User: An arginine in a surface loop of low molecular weight phosphotyrosine protein phosphatase lies against my nanobody's framework and CDR2. What surrounds it?

Target: MAQGSGKSVLFVCLGNICRSPIAEAVFRKLVTDAGTSKEWSIDSAATSDWNVGSSPDSRALKCLKSHGIETAHRAQQITRDDFLSYDYILCMDESNLRDLKRKGSQVQNSKAKIELLGSYDPQKKLIIEDPYYGRDEDFETVYQQCIRCCKSFLERT

Starting nanobody, numbered sequentially rather than by an antibody scheme: QVQLVESGGGLVQPGGSLRLSCAASGFTFEDYYMNWYRQVPGQGLEWVTSINLNSRAVYADSVKGRFTVSRDNPKSTVSLQMNSLKPEDTGVYYCMATNYIYVSEKHWGQGTQVTVSS

The two are predicted to dock like this:
Amino acid sequence: MAQGSGKSVLFVCLGNICRSPIAEAVFRKLVTDAGTSKEWSIDSAATSDWNVGSSPDSRALKCLKSHGIETAHRAQQITRDDFLSYDYILCMDESNLRDLKRKGSQVQNSKAKIELLGSYDPQKKLIIEDPYYGRDEDFETVYQQCIRCCKSFLERT
Amino acid sequence: QVQLVESGGGLVQPGGSLRLSCAASGFTFEDYYMNWYRQVPGQGLEWVTSINLNSRAVYADSVKGRFTVSRDNPKSTVSLQMNSLKPEDTGVYYCMATNYIYVSEKHWGQGTQVTVSS
Repeated sequence: MAQGSGKSVLFVCLGNICRSPIAEAVFRKLVTDAGTSKEWSIDSAATSDWNVGSSPDSRALKCLKSHGIETAHRAQQITRDDFLSYDYILCMDESNLRDLKRKGSQVQNSKAKIELLGSYDPQKKLIIEDPYYGRDEDFETVYQQCIRCCKSFLERT
Repeated sequence: QVQLVESGGGLVQPGGSLRLSCAASGFTFEDYYMNWYRQVPGQGLEWVTSINLNSRAVYADSVKGRFTVSRDNPKSTVSLQMNSLKPEDTGVYYCMATNYIYVSEKHWGQGTQVTVSS
């Protein structure tokens, strides 16, 4: 395995089937296109165990595919080790953030910076809303937010 | 040339154990999501487990707690430890590799037979 820079990011939402898989796939594409993918460990996870083992929502996959992006991700739940392993844990909304900060506070020597992904948005759209009960256009909105935020995040790191 | 070769199948009594191995060649193994599927007689192909680039695994409910998948990137192998085997685990087990970015690029092994029977 190549010895990388050790930068690491975990994208987190409630179910790990709609928002965080889009963010992960977008970020992986960006670093791959920039030729820096070996510098990063990239994954996504859920705060809940509701969807563990599931592929992303078909609407998320359709949205990504329309932008030339695919993913083989299967939903997984965040673990205590993630707070020790990741430099950044980037989540989608205030409920995610609150839960993650509570979980992280229970982990001795946690290194992870727990932040809203939307805090990187140049358009200051802080919250990436859950599109699960929405329409296909809500998934496109999530995608566009993820693109802006991930580009900004990559530039600052 | 891409190649996946499964081994370790066989006949075992209920409650027994088997360890399957899948040797990969012809692609950059660490860029691939590795999977095990099984073909149960009279049924379709069933997803069993996946292990991602970071060696993080997820399992189908039917095998959780009994099966453990692992990968050895330097050796380009993925293994499936199967414990507490049941007759319903009988089937042909396939190793499958999916590129994590280019998902349509899937590579399948030829399978190894697992039979759980008294």

Reply: That is the target's R74, in a contacted stretch from E70 to Q77. The site also includes R28 and T32 on a helix, D43 on a strand and helical D82. All structures and outcomes here are computed, so experiments might disagree.

User: Taking that nanobody as the template, what do N52F and V58E do?

Reply: Predicted affinity decreases sharply, and no reliable pose emerges. Binder N52 hydrogen-bonds to target D43, which phenylalanine's ring cannot do, while glutamate puts charge where V58 rests on target G53, R74 and Q76. Either swap could be responsible.

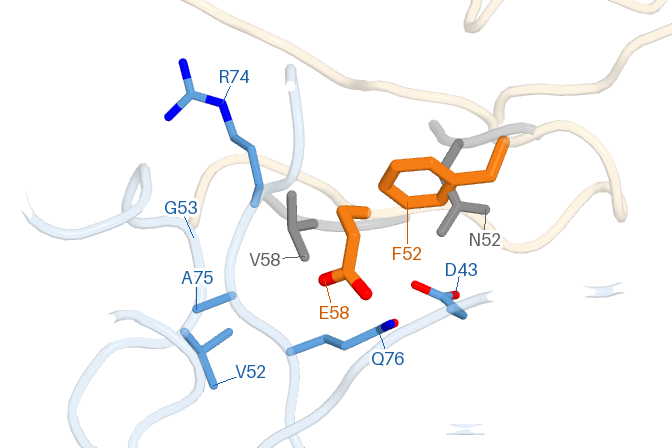
N52F and V58E near target D43, R74 and Q76, with old side chains gray, new ones orange and target residues blue. Each close-up shows one of several predicted models, with close polar atoms joined by dashes; the text follows the consensus of the predictions, so the two can differ.

User: What about Y100R with I101F?

Reply: The modelled interface holds level, so the template stays. In CDR3, R100 replaces tyrosine's packing on target R28 with a nearby like charge, while F101 keeps the contact with target T32 and adds R28. The effects may cancel.

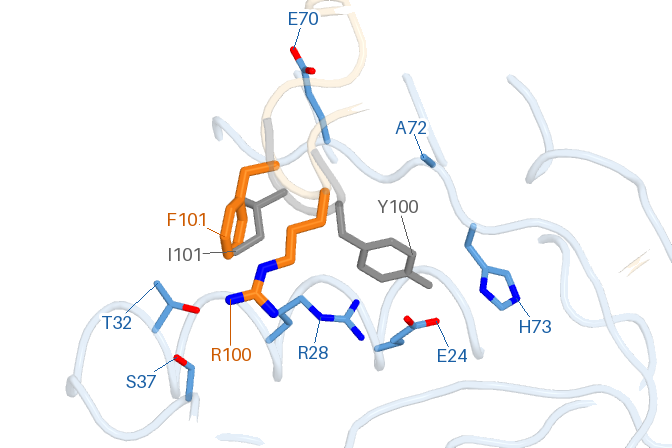
Y100R and I101F beside target R28 and T32.

User: And L53R with V103G?

Reply: The modelled interface deteriorates badly, leaving the pose uncertain. Binder L53 only grazes target R28, which could repel an arginine. Glycine removes the side chain that V103 lays against target E70, T71 and A72, and may loosen CDR3.

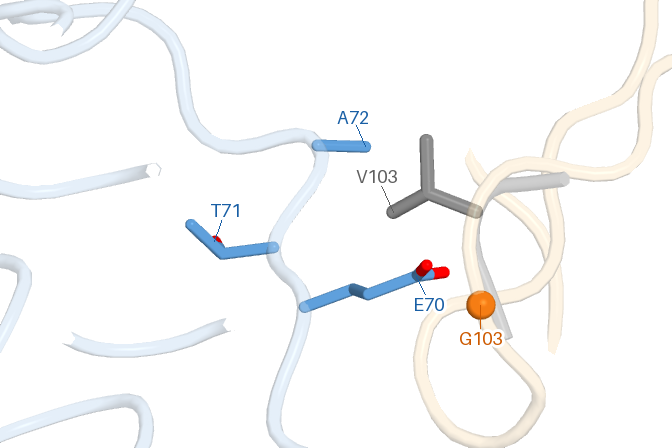
V103G overlaid on the template's pose, with target E70, T71 and A72.

User: How does V58Q with V103H fare?

Reply: Predicted affinity decreases steeply, with no dependable placement. Both valines lie against the target's R74 loop, where larger, polar replacements may fit poorly, though this variant cannot separate them.

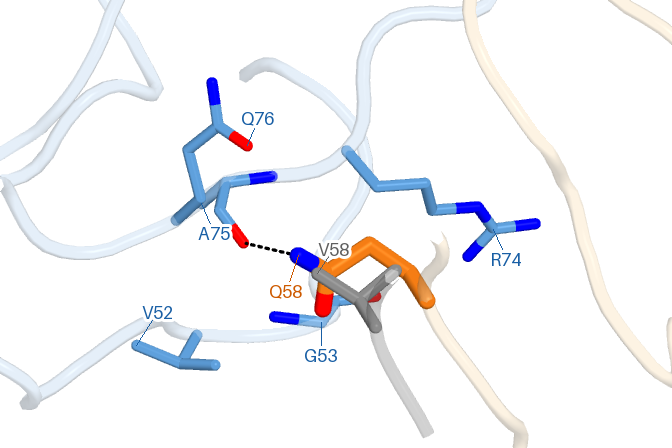
V58Q near target G53, R74 and Q76.

User: What does Y33R do in CDR1?

Reply: Predicted affinity is essentially unchanged. Tyrosine sits against target A72 and H73, whereas arginine contacts A72 and R74 and hydrogen-bonds to A72's backbone. It looks like an even trade, and the template keeps Y33.

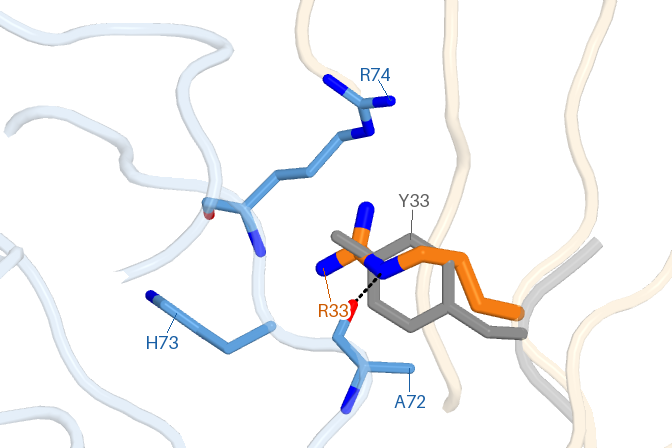
Y33R with target A72, H73 and R74.

User: Suppose R56S is paired with V103T?

Reply: The modelled interface deteriorates. Binder R56 forms a salt bridge with target D82 and hydrogen-bonds to Q76 and the Q77 backbone, all of which the short serine loses. T103 keeps valine's contacts and adds a hydrogen bond to target E70, so R56S is the likelier cause.

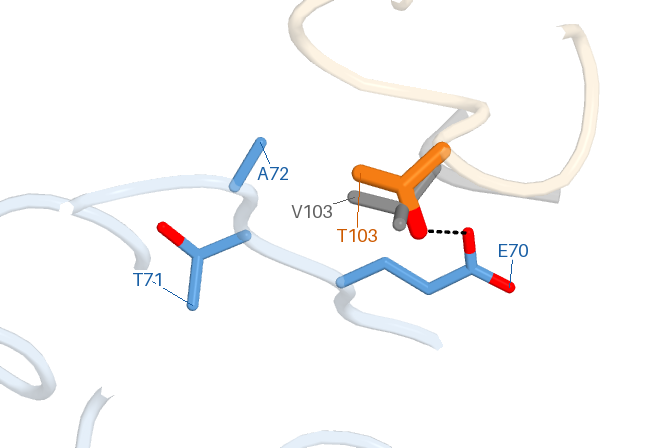
V103T beside target E70, T71 and A72.

User: What happens with Y100T?

Reply: Predicted affinity barely moves, and the swap is left behind. Threonine meets target R28 as tyrosine does, suggesting that the ring is dispensable.

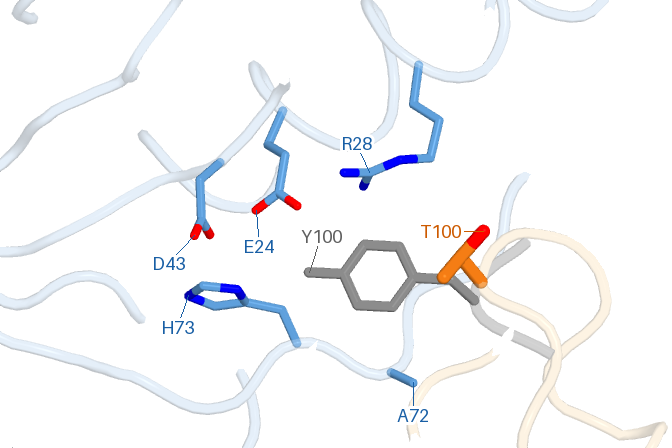
Y100T near target E24 and R28.

User: And A57T?

Reply: Predicted affinity decreases. Neither residue touches the target consistently, yet binder Y33 loses its contact with target H73. The branched threonine may shift CDR2, but the contacts leave the cause unclear.

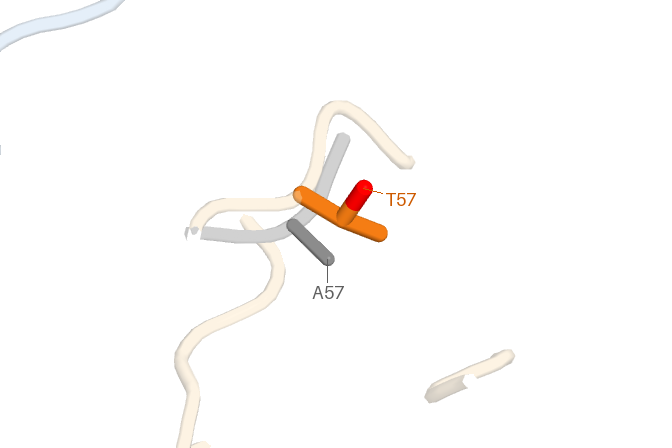
A57T, with no target residue close enough to draw.

User: What about R56D?

Reply: The modelled interface deteriorates severely, and no convincing pose remains. Aspartate is too short to reproduce arginine's hydrogen bonds and brings negative charge toward target D82 and D43. Together with the serine variant, this suggests that the position needs both reach and positive charge.

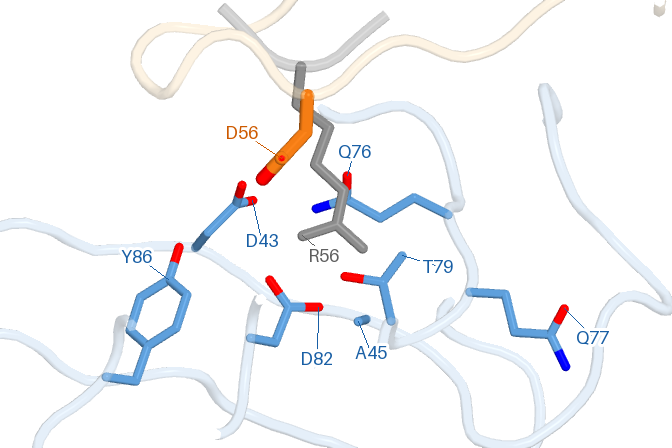
R56D near target D43, Q76, Q77 and D82.

User: How does Y100Q do?

Reply: Predicted affinity increases, and this variant becomes the template. Glutamine lies against target R28 just as tyrosine does. A flexible, neutral amide may suit that charged neighbor, but the contacts alone do not explain its advantage over tyrosine or threonine.

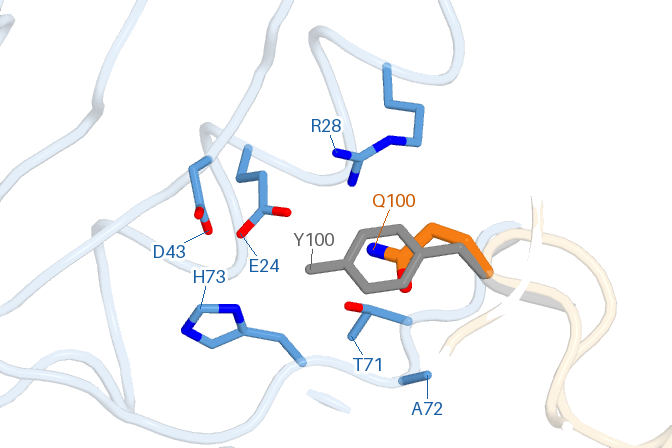
Y100Q near target E24, R28 and H73.

User: What do S50H and I101L do?

Reply: The modelled interface improves, and both swaps join Q100 in the template. Where serine merely brushes target R74, histidine packs against it, and leucine reaches target R28 as well as T32. Binder V58 meanwhile eases away from target G53, R74 and Q76. The added packing plausibly outweighs that loss, though neither swap can be credited alone.

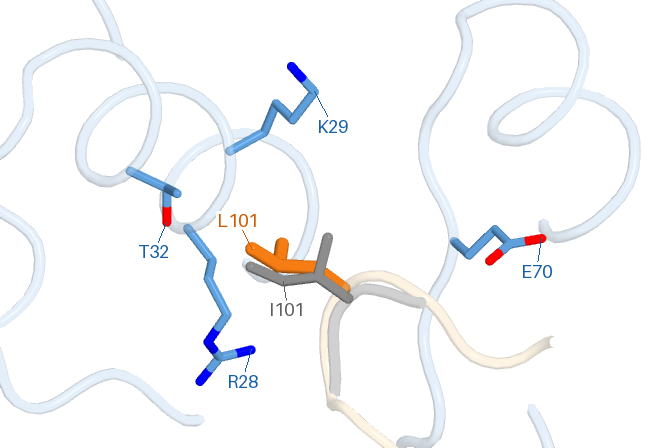
I101L beside target R28 and T32.

User: And V58T with T98V?

Reply: Predicted affinity decreases, so the template stands. In CDR3, V98 turns a glancing contact with target A72 into real packing. T58, like valine here, only skims the R74 region. Its hydroxyl may lack a partner, but the contacts show no clear cause.

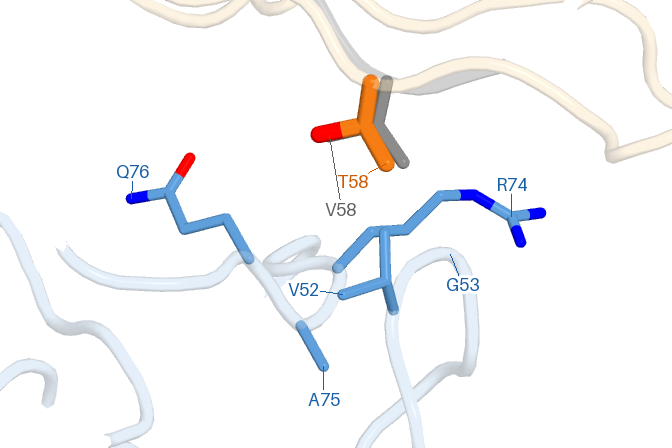
V58T near target G53, R74 and Q76.

User: What if Y33R accompanies T98V?

Reply: Predicted affinity increases, and both swaps enter the template. R33 keeps tyrosine's contact with target A72, adds H73 and forms a salt bridge with E24, despite the like charge of nearby R28. V98 sits more snugly on A72 than threonine does. Binder V58 regains target R74 and Q76, while L101 loses T32.

Y33R alone is neutral in the starting design, where it makes no such salt bridge, so any benefit seems to depend on the surrounding swaps.

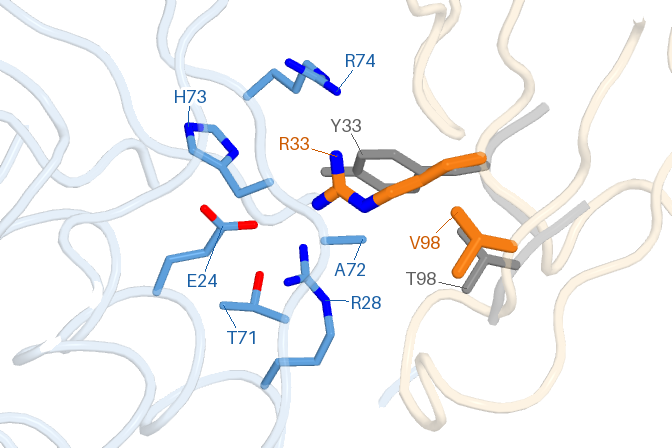
Y33R and T98V with target E24, R28, A72 and H73.

User: What does V103I change?

Reply: The modelled interface is about the same, and valine stays. Isoleucine preserves the backbone hydrogen bond to target E70 and the packing along E70, T71 and A72, so its extra carbon appears to add little.

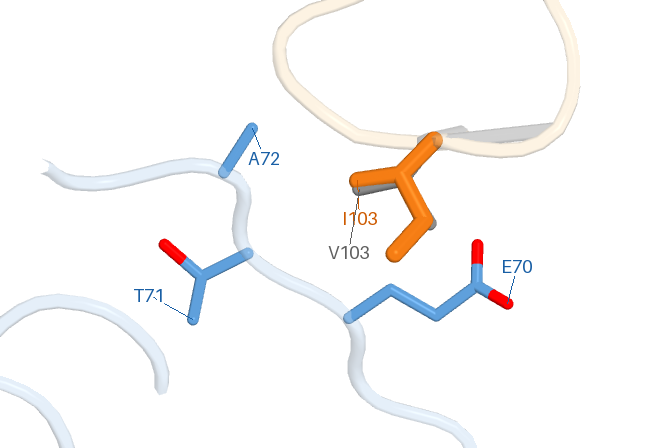
V103I beside target E70, T71 and A72.

User: And V58P?

Reply: Predicted affinity decreases drastically, with no trustworthy pose. Valine now nestles against target V52, G53, R74 and Q76. Proline is also nonpolar, but it restricts the backbone and lacks an amide hydrogen, so it may distort the strand leaving CDR2.

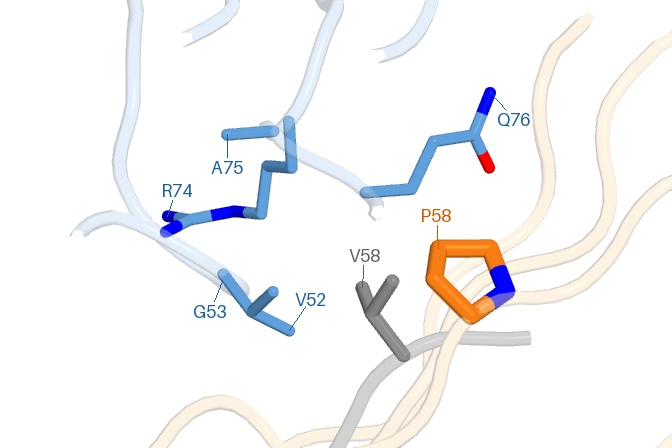
V58P near target V52, G53, R74 and Q76.

User: How about Y102K with V103S?

Reply: Predicted affinity stays roughly level, and the template is retained. Binder position 102 hardly reaches target E70 with either residue. S103 keeps the backbone bond and the A72 contact but loses packing on E70 and T71. New hydrogen bonds to E70 from binder S103 and S104 may compensate.

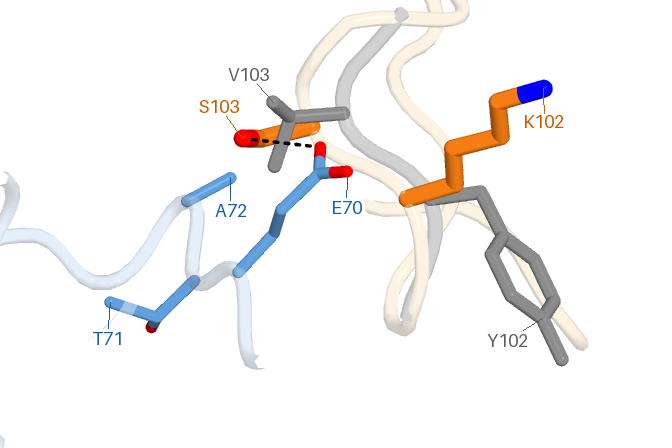
Y102K and V103S with target E70, T71 and A72.

User: What about Q100Y with L101V?

Reply: The modelled interface deteriorates greatly, and the pose becomes unreliable. Both template residues rest on target R28. The shorter valine may fall short of it, and tyrosine, although tolerated in the starting design, may now crowd binder R33. The two effects cannot be separated.

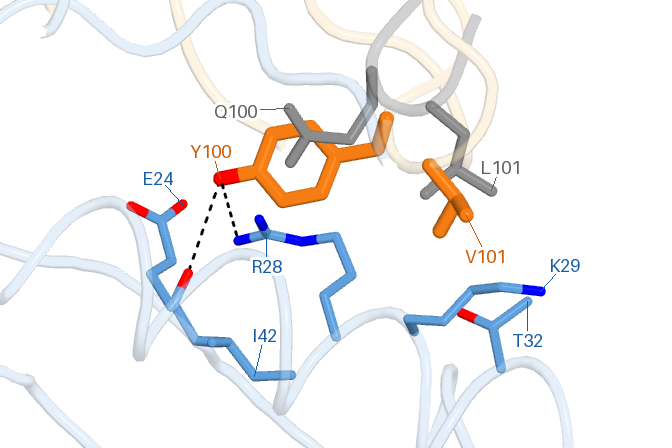
Q100Y and L101V near target E24, R28 and T32.

User: Which design comes out best, and what does this target want?

Reply: The best carries Y33R, S50H, T98V, Y100Q and I101L. Its predicted affinity is far above the starting design's, and its interface is modelled with confidence.

Final nanobody: QVQLVESGGGLVQPGGSLRLSCAASGFTFEDYRMNWYRQVPGQGLEWVTHINLNSRAVYADSVKGRFTVSRDNPKSTVSLQMNSLKPEDTGVYYCMAVNQLYVSEKHWGQGTQVTVSS

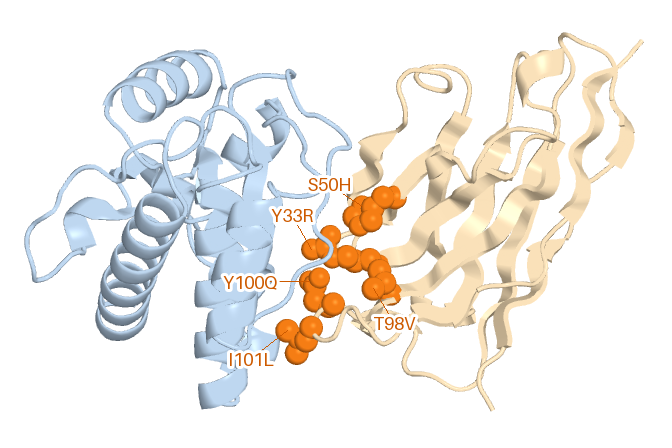
The final complex, with the target pale blue, the binder pale orange and the changed side chains as orange spheres.

The predictions favor surrounding target R74 with binder W47, H50 and V58, plus a hydrogen bond from Y37. On the acidic side, they favor a long, positive R56 reaching target D82 and the polar N52 bonding to D43. Along the helix, they favor neutral Q100 and nonpolar L101 against target R28, with salt bridges from binder R33 to E24 and from binder D31 to K38.

Target A72 appears to suit compact nonpolar packing from binder V98. Binder position 103 bonds to target E70 through its backbone and accepts valine or isoleucine, or serine alongside K102.

The clearest things to avoid are aspartate at binder position 56, proline at 58 and threonine at 57. Serine at 56, phenylalanine at 52, arginine at 53, polar residues at 58, glycine or histidine at 103, and Y100 with V101 are also suspect, though that evidence comes only from paired swaps.